Engineer: The target is the phosphatidylglycerol/phosphatidylinositol transfer protein from Mucoromycotina.

Target sequence: MRLWVVLALVAYASALPVQDFFGGTIQSESITICGTEDDLLSIEHINLYPDPPVKGETLSVDFKGYLKETVEEGAYVDVLVKYGVVKILQKRFDLCEQAGQVNKSCPVEKGDFTIDKDVDLPKEIPPGRYTVNARVMTKDNEQITCINGLVNFPR

Starting nanobody, numbered sequentially along the chain: EVQLLESGGGLVQPGGSLRLSCAASGFTFEPLIESWVRQAPGKGPEWVSGILGDFSSRYYADSVKGRFTISRDNSKNTLYLQMNSLRAEDTAVYYCARLTIDPQGILRFYRGQGTLVTVSS

Predicted starting complex, target first:
Amino acid sequence: MRLWVVLALVAYASALPVQDFFGGTIQSESITICGTEDDLLSIEHINLYPDPPVKGETLSVDFKGYLKETVEEGAYVDVLVKYGVVKILQKRFDLCEQAGQVNKSCPVEKGDFTIDKDVDLPKEIPPGRYTVNARVMTKDNEQITCINGLVNFPR
Amino acid sequence: EVQLLESGGGLVQPGGSLRLSCAASGFTFEPLIESWVRQAPGKGPEWVSGILGDFSSRYYADSVKGRFTISRDNSKNTLYLQMNSLRAEDTAVYYCARLTIDPQGILRFYRGQGTLVTVSS
């Protein structure tokens, strides 16, 4: 299994409409955008199929946005995963090393940005409440995006 | 290569006890969550118990709470499930499972081959 499980958790959103500065709306139960309009990635949508994710099934992730500046080598993602209230992962990843997981490579050119990825979820994922924060930064510590995910896997 | 190997299953009478062991080998990285999962004949997998990698928090399904105890021996890299007051409905193949991050930062899920527990008169 690859980092895609963490990315899948991050891609899942709350159902609250967010009137954003870019005219887009995120409709989901588990994903919240924790960034601002100053983020280099303007998110148009994040869709999950199924929504909510189901253990033991394929999760399809459909992401679209606009990247205001080219992202170069040295960009990173700070990932925090909690199980309940307990941190189970807190780690920095090199963004460009991870880009291949979604069929991207650095430099990631300014402009339209899409991810379409299928992720197979193991049916043995421990039940409980998972929270994920992913903060994506340039090499110069400028924020690309910030996403919170919340997934509750039932028994 | 990484392995999880369960042992300690067997036939036991209702009310009896068993201790399951799960020896982990080949891991050069710490677990995030270690779990016991069971599968009764003709049913899907059922999560039984989990322990977080810092060993501070333990979790149990309602059906086993108060009867089962999860624990870990770090010196032996071995996960345990102490099962007391066993009932016929505890009959299942018991698997240990590990959610972890490998050295390349990839989230991985591992499961052993299982050990059979039969609770019968």
């Amino acid at each position: 299994m690859r980092l895609w499980v963490v990315l899948a958790l991050v891609a899942y959103a709350s159902a609250l409409p967010v009137q954003d500065f870019f005219g887009g709306t995120i409709q989901s139960e588990s994903i919240t955008i924790c960034g601002t309009e100053d983020d280099l990635l303007s998110i148009e949508h994040i869709n999950l199929y199924p929504d909510p994710p189901v253990k033991g099934e394929t999760l399809s992730v459909d992401f679209k946005g606009y990247l205001k500046e080219t992202v170069e080598e040295g960009a990173y993602v700070d990932v925090l995963v909690k199980y309940g209230v307990v941190k189970i992962l807190q780690k920095r990843f090199d963004l460009c090393e991870q880009a291949g997981q979604v069929n991207k490579s650095c430099p990631v050119e300014k402009g339209d940005f899409t991810i379409d990825k299928d992720v197979d979820l193991p049916k043995e994922i421990p039940p409980g409440r998972y929270t994920v924060n992913a903060r994506v930064m340039t090499k110069d510590n400028e924020q690309i995006t910030c996403i919170n995910g919340l997934v509750n896997f039932p028994r | 290569e990484v392995q999880l190997l369960e042992s300690g299953g067997g036939l036991v009478q209702p009310g009896g006890s068993l201790r399951l062991s799960c020896a982990a080998s080949g891991f050069t990285f710490e677990p995030l969550i270690e779990s016991w999962v069971r599968q009764a004949p003709g049913k899907g997998p059922e999560w039984v118990s989990g322990i977080l990698g810092d060993f501070s928090s333990r979790y149990y399904a309602d059906s086993v709470k108060g009867r089962f105890t999860i624990s870990r021996d770090n010196s032996k890299n071995t996960l345990y499930l102490q099962m007391n007051s066993l009932r016929a409905e505890d009959t299942a193949v018991y698997y240990c499972a590990r959610l972890t991050i490998d050295p390349q930062g990839i989230l991985r899920f591992y499961r052993g081959q299982g050990t059979l527990v039969t609770v019968s008169s």

Analyst: The structures are computed rather than measured, so every effect on binding is a prediction.

Engineer: How does the binder fare with I33F/S35N/Y59A, in CDR1 and CDR2?

Analyst: That candidate is inferior by the score, so the starting design remains the parent sequence. Binder Ile33 rests against target Tyr83, Ile88 and Pro126, while binder Ser35 grazes that proline and binder Tyr59 meets that tyrosine. The candidate has no reliable placement. Phenylalanine may crowd this hydrophobic patch while alanine removes aromatic packing, but the three effects cannot be separated.

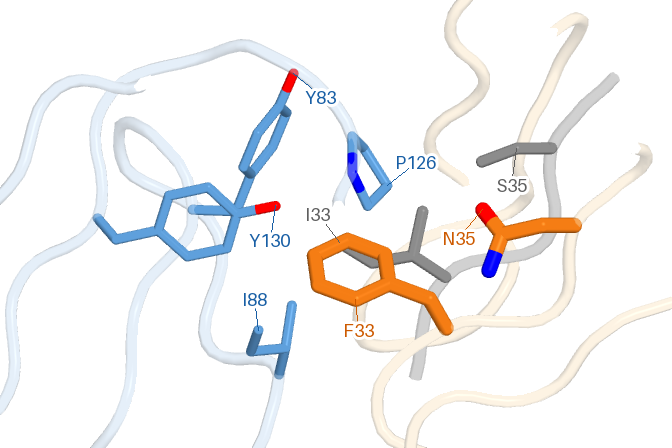
I33F/S35N near target Tyr83, Ile88 and Pro126, with old side chains gray, new ones orange and target residues blue. Only one of the repeated predictions is pictured each time, with dashes for its possible hydrogen bonds; the discussion ignores those that don't recur across predictions.

Engineer: What about G105F/I106L/L107S in CDR3?

Analyst: It is also inferior by the score and is set aside. Binder Gly105 brushes target Lys91 and Phe93, and binder Ile106 lies against target Arg2. Binder Leu107 shares a backbone hydrogen bond with that arginine and contacts target Val6. Serine would give up the leucine's nonpolar surface, though the new complex is too uncertain to show which contacts survive.

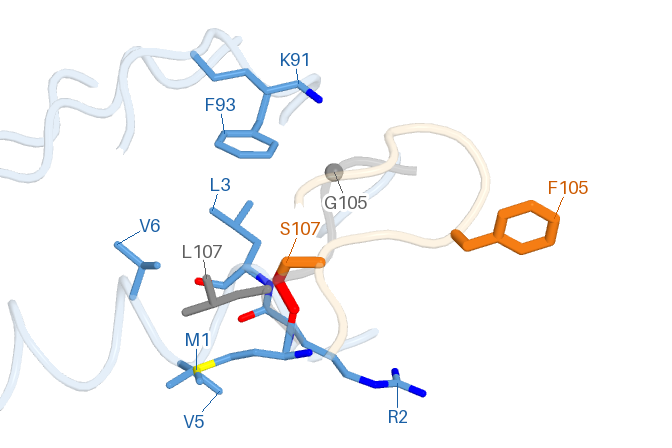
G105F/L107S beside target Arg2, Val6, Lys91 and Phe93.

Engineer: And G105F alone?

Analyst: By the score it is inferior to the parent sequence, so glycine stays. This replacement is enough to leave the binding geometry unresolved. A large ring may not fit beside target Lys91 and Phe93, or the loop may need glycine's backbone freedom.

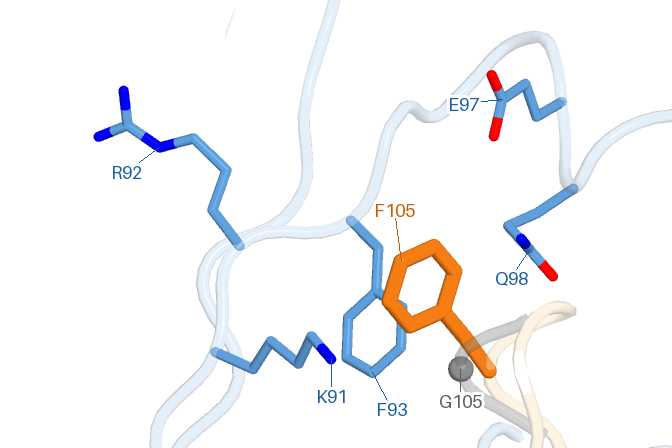
G105F near target Lys91, Phe93 and Gln98.

Engineer: What happens with S56D/P103G, in CDR2 and CDR3?

Analyst: This candidate is superior by the score and becomes the parent sequence. Binder position 56 makes no consistent contact as serine or aspartate. Binder Pro103 has none either, but its glycine replacement lightly touches target Lys91 and Phe93. The binder repositions, losing its Pro45 contact with target Lys123 and its Arg111 salt bridge to target Glu124. These contacts do not explain the gain. Removing a rigid proline may help CDR3 settle, but neither replacement is isolated.

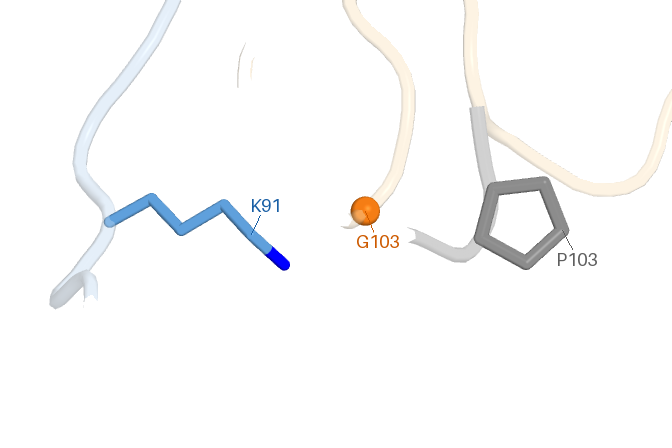
P103G next to target Lys91.

Engineer: How does S35L/L52I/L99H compare, with one replacement in each CDR?

Analyst: It is superior by the score, and all three carry forward. Binder Ser35 only skims target Pro126, whereas leucine there packs against target Glu124. Binder Ile52 keeps the old leucine's contact with target Tyr83 and trades target Val86 for Pro126. Binder Leu99 also just skims that proline, while histidine meets target Trp4 and hydrogen-bonds to the backbone of target Glu124.

The binder shifts again. Its Val37 and Pro45 now meet target Glu124 and Lys123 respectively, and its Asp54 forms a backbone-to-backbone hydrogen bond with target Lys87. Binder Leu32 and Ile33 leave target Ile88, and the binder's Ile33 also leaves target Tyr83. The set plausibly improves the fit around the target loop from Lys123 to Pro126, though no single replacement can take the credit.

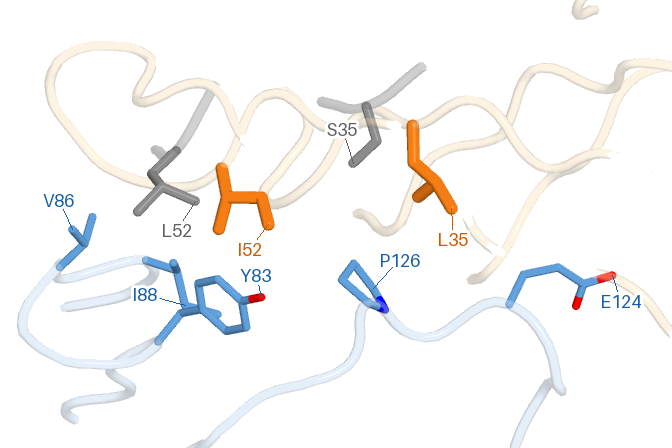
S35L/L52I with target Tyr83, Val86, Glu124 and Pro126.

Engineer: What does I52L/G53A do in CDR2?

Analyst: The result is far inferior by the score, and the parent sequence stands. Binder Ile52 bridges target Tyr83 and Pro126, and binder Gly53 grazes the target strand at Val86, Lys87 and Ile88. No dependable arrangement emerges for the candidate. Leucine is accommodated in the earlier designs, which casts some suspicion on the added methyl group at 53, but either replacement could contribute.

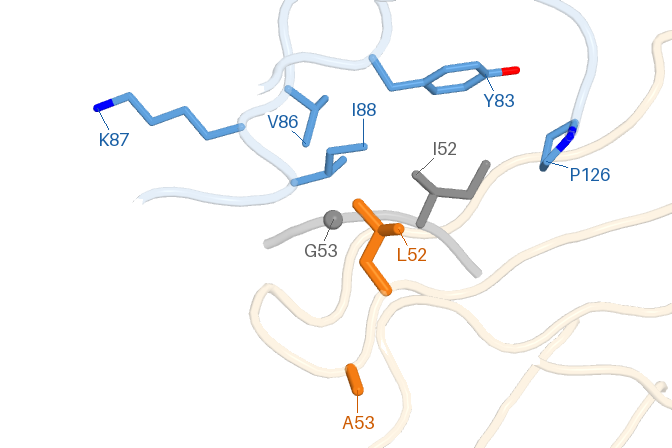
I52L/G53A beside target Tyr83, Val86, Lys87, Ile88 and Pro126.

Engineer: And G53V/I101M/I106L, across CDR2 and CDR3?

Analyst: Far inferior by the score, it is dropped too. In the parent sequence, binder Ile101 sits against the hydrophobic target residues Leu89 and Phe93, and binder Ile106 just reaches target Gln101. Flexible methionine might fit that patch less well, and valine adds bulk where the glycine approaches the target strand. The candidate cannot be placed reliably, so both explanations are tentative.

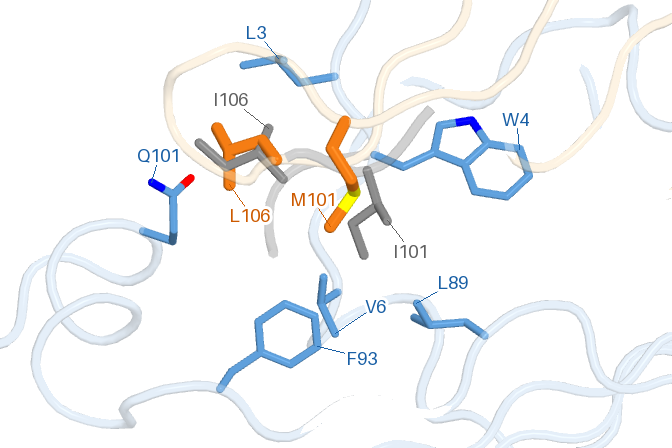
I101M/I106L laid onto the parent sequence's pose, near target Leu89, Phe93 and Gln101.

Engineer: What is the effect of Q104I in CDR3?

Analyst: This single replacement is superior by the score and joins the parent sequence. The backbone of binder Gln104 hydrogen-bonds to target Gln98. Isoleucine preserves that bond and adds packing against Glu97 in the target's helix. Glutamate has nonpolar carbons beneath its charged tip, and covering them with a compact hydrophobic side chain may account for the gain.

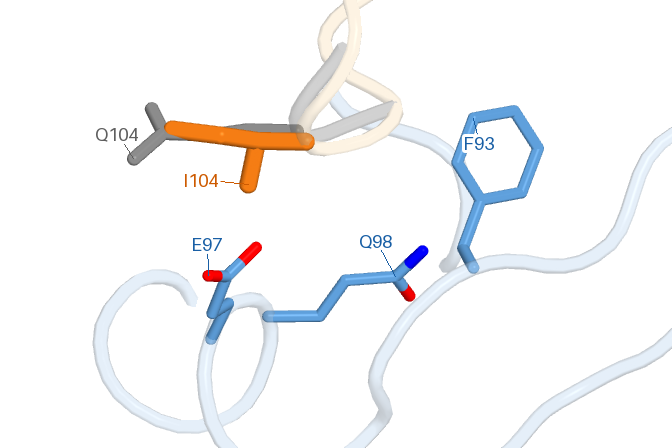
Q104I near target Phe93, Glu97 and Gln98.

Engineer: Staying in CDR3, how about I104V/R108K?

Analyst: The score is essentially level, so the parent sequence is kept. Binder Val104 retains both the packing with target Glu97 and the bond to target Gln98. Binder Arg108 only brushes target Met1 and Arg2, while lysine settles against target Leu3. Elsewhere, binder Leu35 loses a contact it has in the parent sequence with target Pro126. These small differences may cancel or simply matter little.

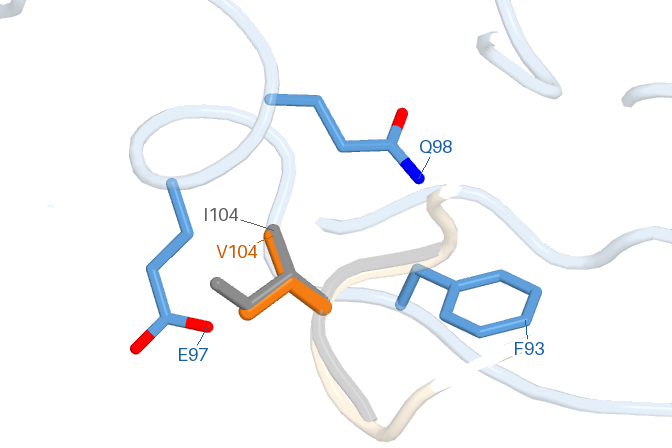
I104V beside target Phe93, Glu97 and Gln98.

Engineer: And the pairing I104V/I106V?

Analyst: It is about equal by the score, and neither replacement is adopted. Like the isoleucines, binder Val104 and Val106 rest against target Glu97 and Gln101 respectively, although the hydrogen bond to target Gln98 disappears. Slightly shorter branched side chains seem sufficient along this helix, and that bond may not be essential.

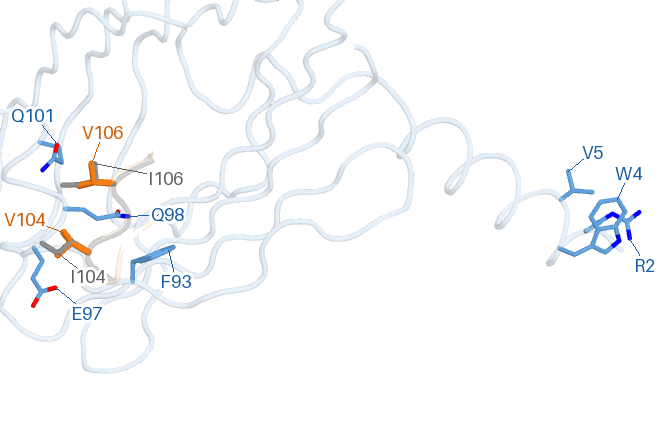
I104V/I106V with target Glu97, Gln98 and Gln101.

Engineer: What comes of L35R/I104N, in CDR1 and CDR3?

Analyst: That candidate is far inferior by the score and is discarded. Binder Leu35 nestles against target Glu124 and Pro126, and binder Ile104 against target Glu97. Arginine might look like a partner for the nearby glutamate, but there is no trustworthy complex to support such a pairing. Both replacements put polar groups where nonpolar side chains pack, which may be the cost.

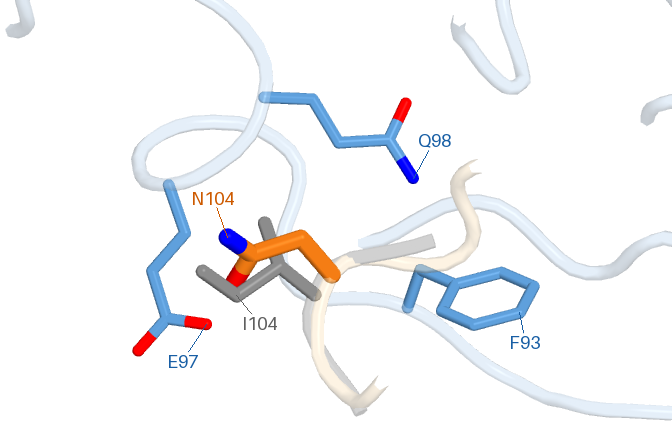
I104N overlaid on the parent sequence's pose, near target Phe93, Glu97 and Gln98.

Engineer: How does G53S do by itself?

Analyst: By the score it is far inferior, so glycine is retained. Binder Gly53 makes only glancing contact with target Val86, Lys87 and Ile88, yet with serine the binder's placement becomes uncertain. Even a small side chain may disturb the local backbone, including the neighboring hydrogen bond between binder Asp54 and target Lys87.

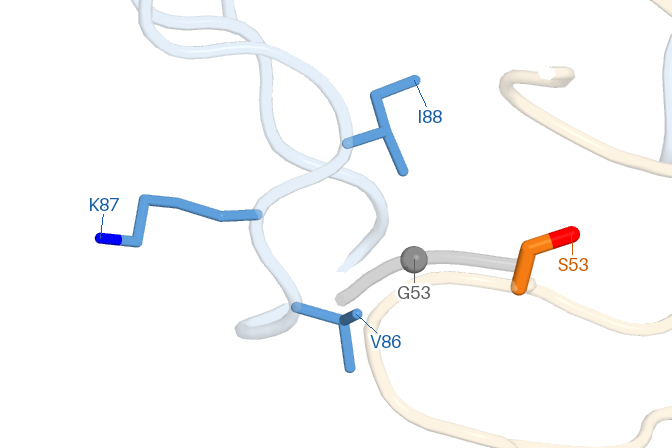
G53S superimposed on the parent sequence's pose, beside target Val86, Lys87 and Ile88.

Engineer: What about a hydrophobic residue there, with G53I?

Analyst: It too is far inferior by the score, leaving the parent sequence unchanged. Target Val86 and Ile88 might seem natural partners for isoleucine, but no convincing bound arrangement appears. Since polar and nonpolar replacements both fare poorly, space or backbone shape probably matters more here than polarity.

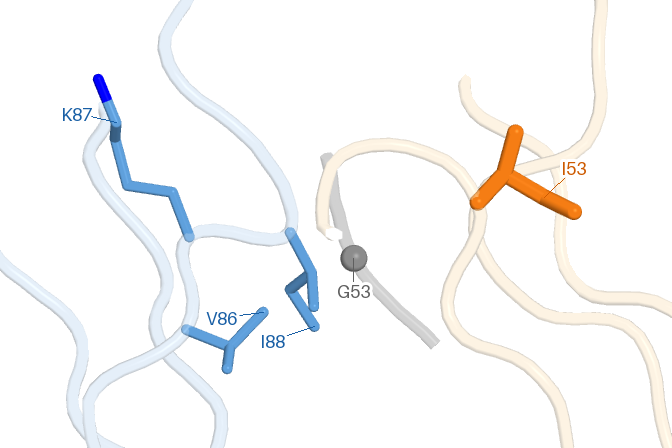
G53I laid onto the parent sequence's pose, with target Val86, Lys87 and Ile88.

Engineer: Where does I33W/G53D/I104N land, spanning all three CDRs?

Analyst: It is inferior by the score and is not carried forward. Binder Trp33 keeps the isoleucine's contact with target Pro126, adds target Tyr83 and hydrogen-bonds to target Tyr130. Binder Asp53 lacks even the glycine's light touch on the strand, and binder Asn104 keeps the backbone bond to target Gln98 but loses target Glu97.

Binder Ile52 also moves from target Pro126 to Val86 and Ile88, binder Leu35 leaves target Glu124, and binder Asp54 loses its bond to target Lys87. The losses appear to outweigh the gains. Still, a defined complex is possible without glycine at 53. The tryptophan may compensate in part, but its effect is not isolated.

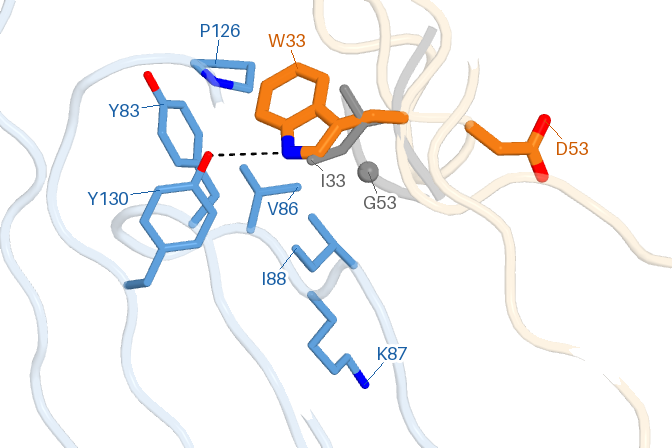
I33W/G53D among target Tyr83, Lys87, Pro126 and Tyr130.

Engineer: What does I52A give in CDR2?

Analyst: A candidate far inferior by the score, so isoleucine stays. Binder Ile52 touches the rings of both target Tyr83 and Pro126. Alanine is probably too short to span them, which would fit the absence of a well-defined complex.

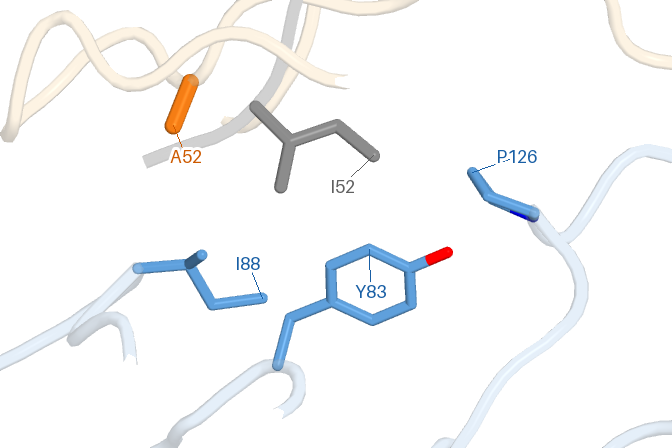
I52A near target Tyr83, Ile88 and Pro126.

Engineer: How about I104F/F109D in CDR3?

Analyst: The pair is far inferior by the score and is not kept. Binder Phe109 lies against target Pro122 and Glu124, so aspartate would remove a broad packing surface and bring a negative charge near another. Phenylalanine at binder position 104 may also be too bulky beside target Glu97. With the candidate's geometry unresolved, the loss cannot be assigned to either one.

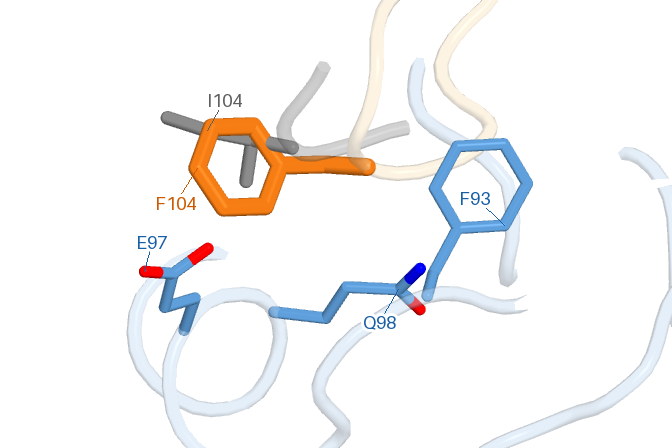
I104F overlaid on the parent sequence's pose, beside target Phe93, Glu97 and Gln98.

Engineer: And I52T/I104L, in CDR2 and CDR3?

Analyst: Against the parent sequence it is far inferior by the score, so nothing changes. Threonine at binder position 52 branches like isoleucine but offers target Tyr83 and Pro126 a smaller, more polar surface. Leucine at binder position 104 moves the branch point beside target Glu97. The new contacts are uncertain. The I52A result makes lost packing at 52 a plausible cause, without clearing the leucine.

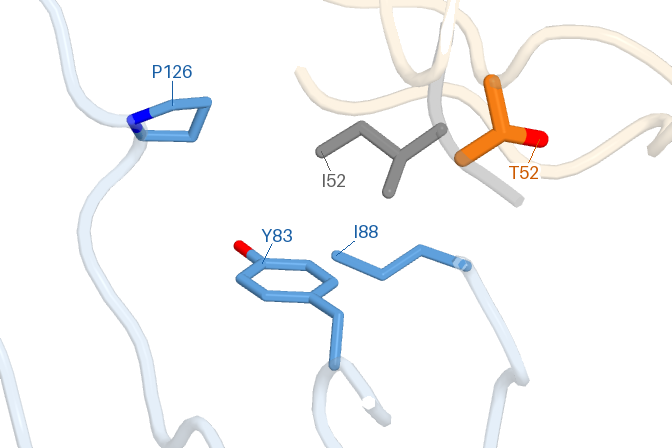
I52T superimposed on the parent sequence's pose, near target Tyr83, Ile88 and Pro126.

Engineer: Which design is best overall?

Analyst: The one carrying S35L/L52I/S56D/L99H/P103G/Q104I. It is far superior to the starting design by the score, and its interface is predicted with confidence.

Its sequence: EVQLLESGGGLVQPGGSLRLSCAASGFTFEPLIELWVRQAPGKGPEWVSGIIGDFDSRYYADSVKGRFTISRDNSKNTLYLQMNSLRAEDTAVYYCARHTIDGIGILRFYRGQGTLVTVSS

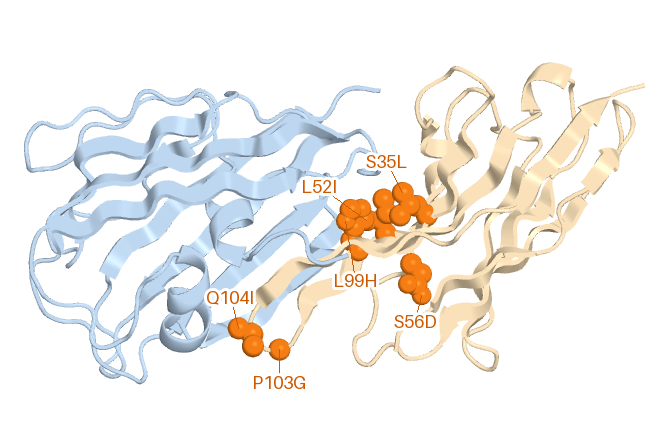
The whole final complex, with the target pale blue, the binder pale orange and side chains that differ from the start as orange spheres.

Engineer: What does this target want from a binder?

Analyst: The predictions favor a hydrophobic cradle around target Tyr83 and the target loop from Pro122 to Pro127. Binder Ile33, Leu35, Ile52, Tyr59 and Phe109 supply it, with framework Val37, Pro45 and Trp47. The case for a sizeable nonpolar side chain is clearest at 52. Polar anchors accompany this packing: binder His99 bonds to the backbone of target Glu124, binder Arg111 pairs with that glutamate's charge, and binder Asp54 joins target Lys87 backbone to backbone.

In CDR3, they favor branched nonpolar residues, with binder Ile101 on target Leu89 and Phe93, binder Leu107 on target Trp4, and isoleucine or valine at binder positions 104 and 106 along the target helix. They also favor glycine at binder positions 53 and 105, despite its sparse contacts, and possibly at 103.

They argue against adding a side chain at binder position 53, a large ring at 105, or shrinking 52 to alanine. Charged residues at 35 and 109 also look unfavorable, though that evidence comes only from combined replacements.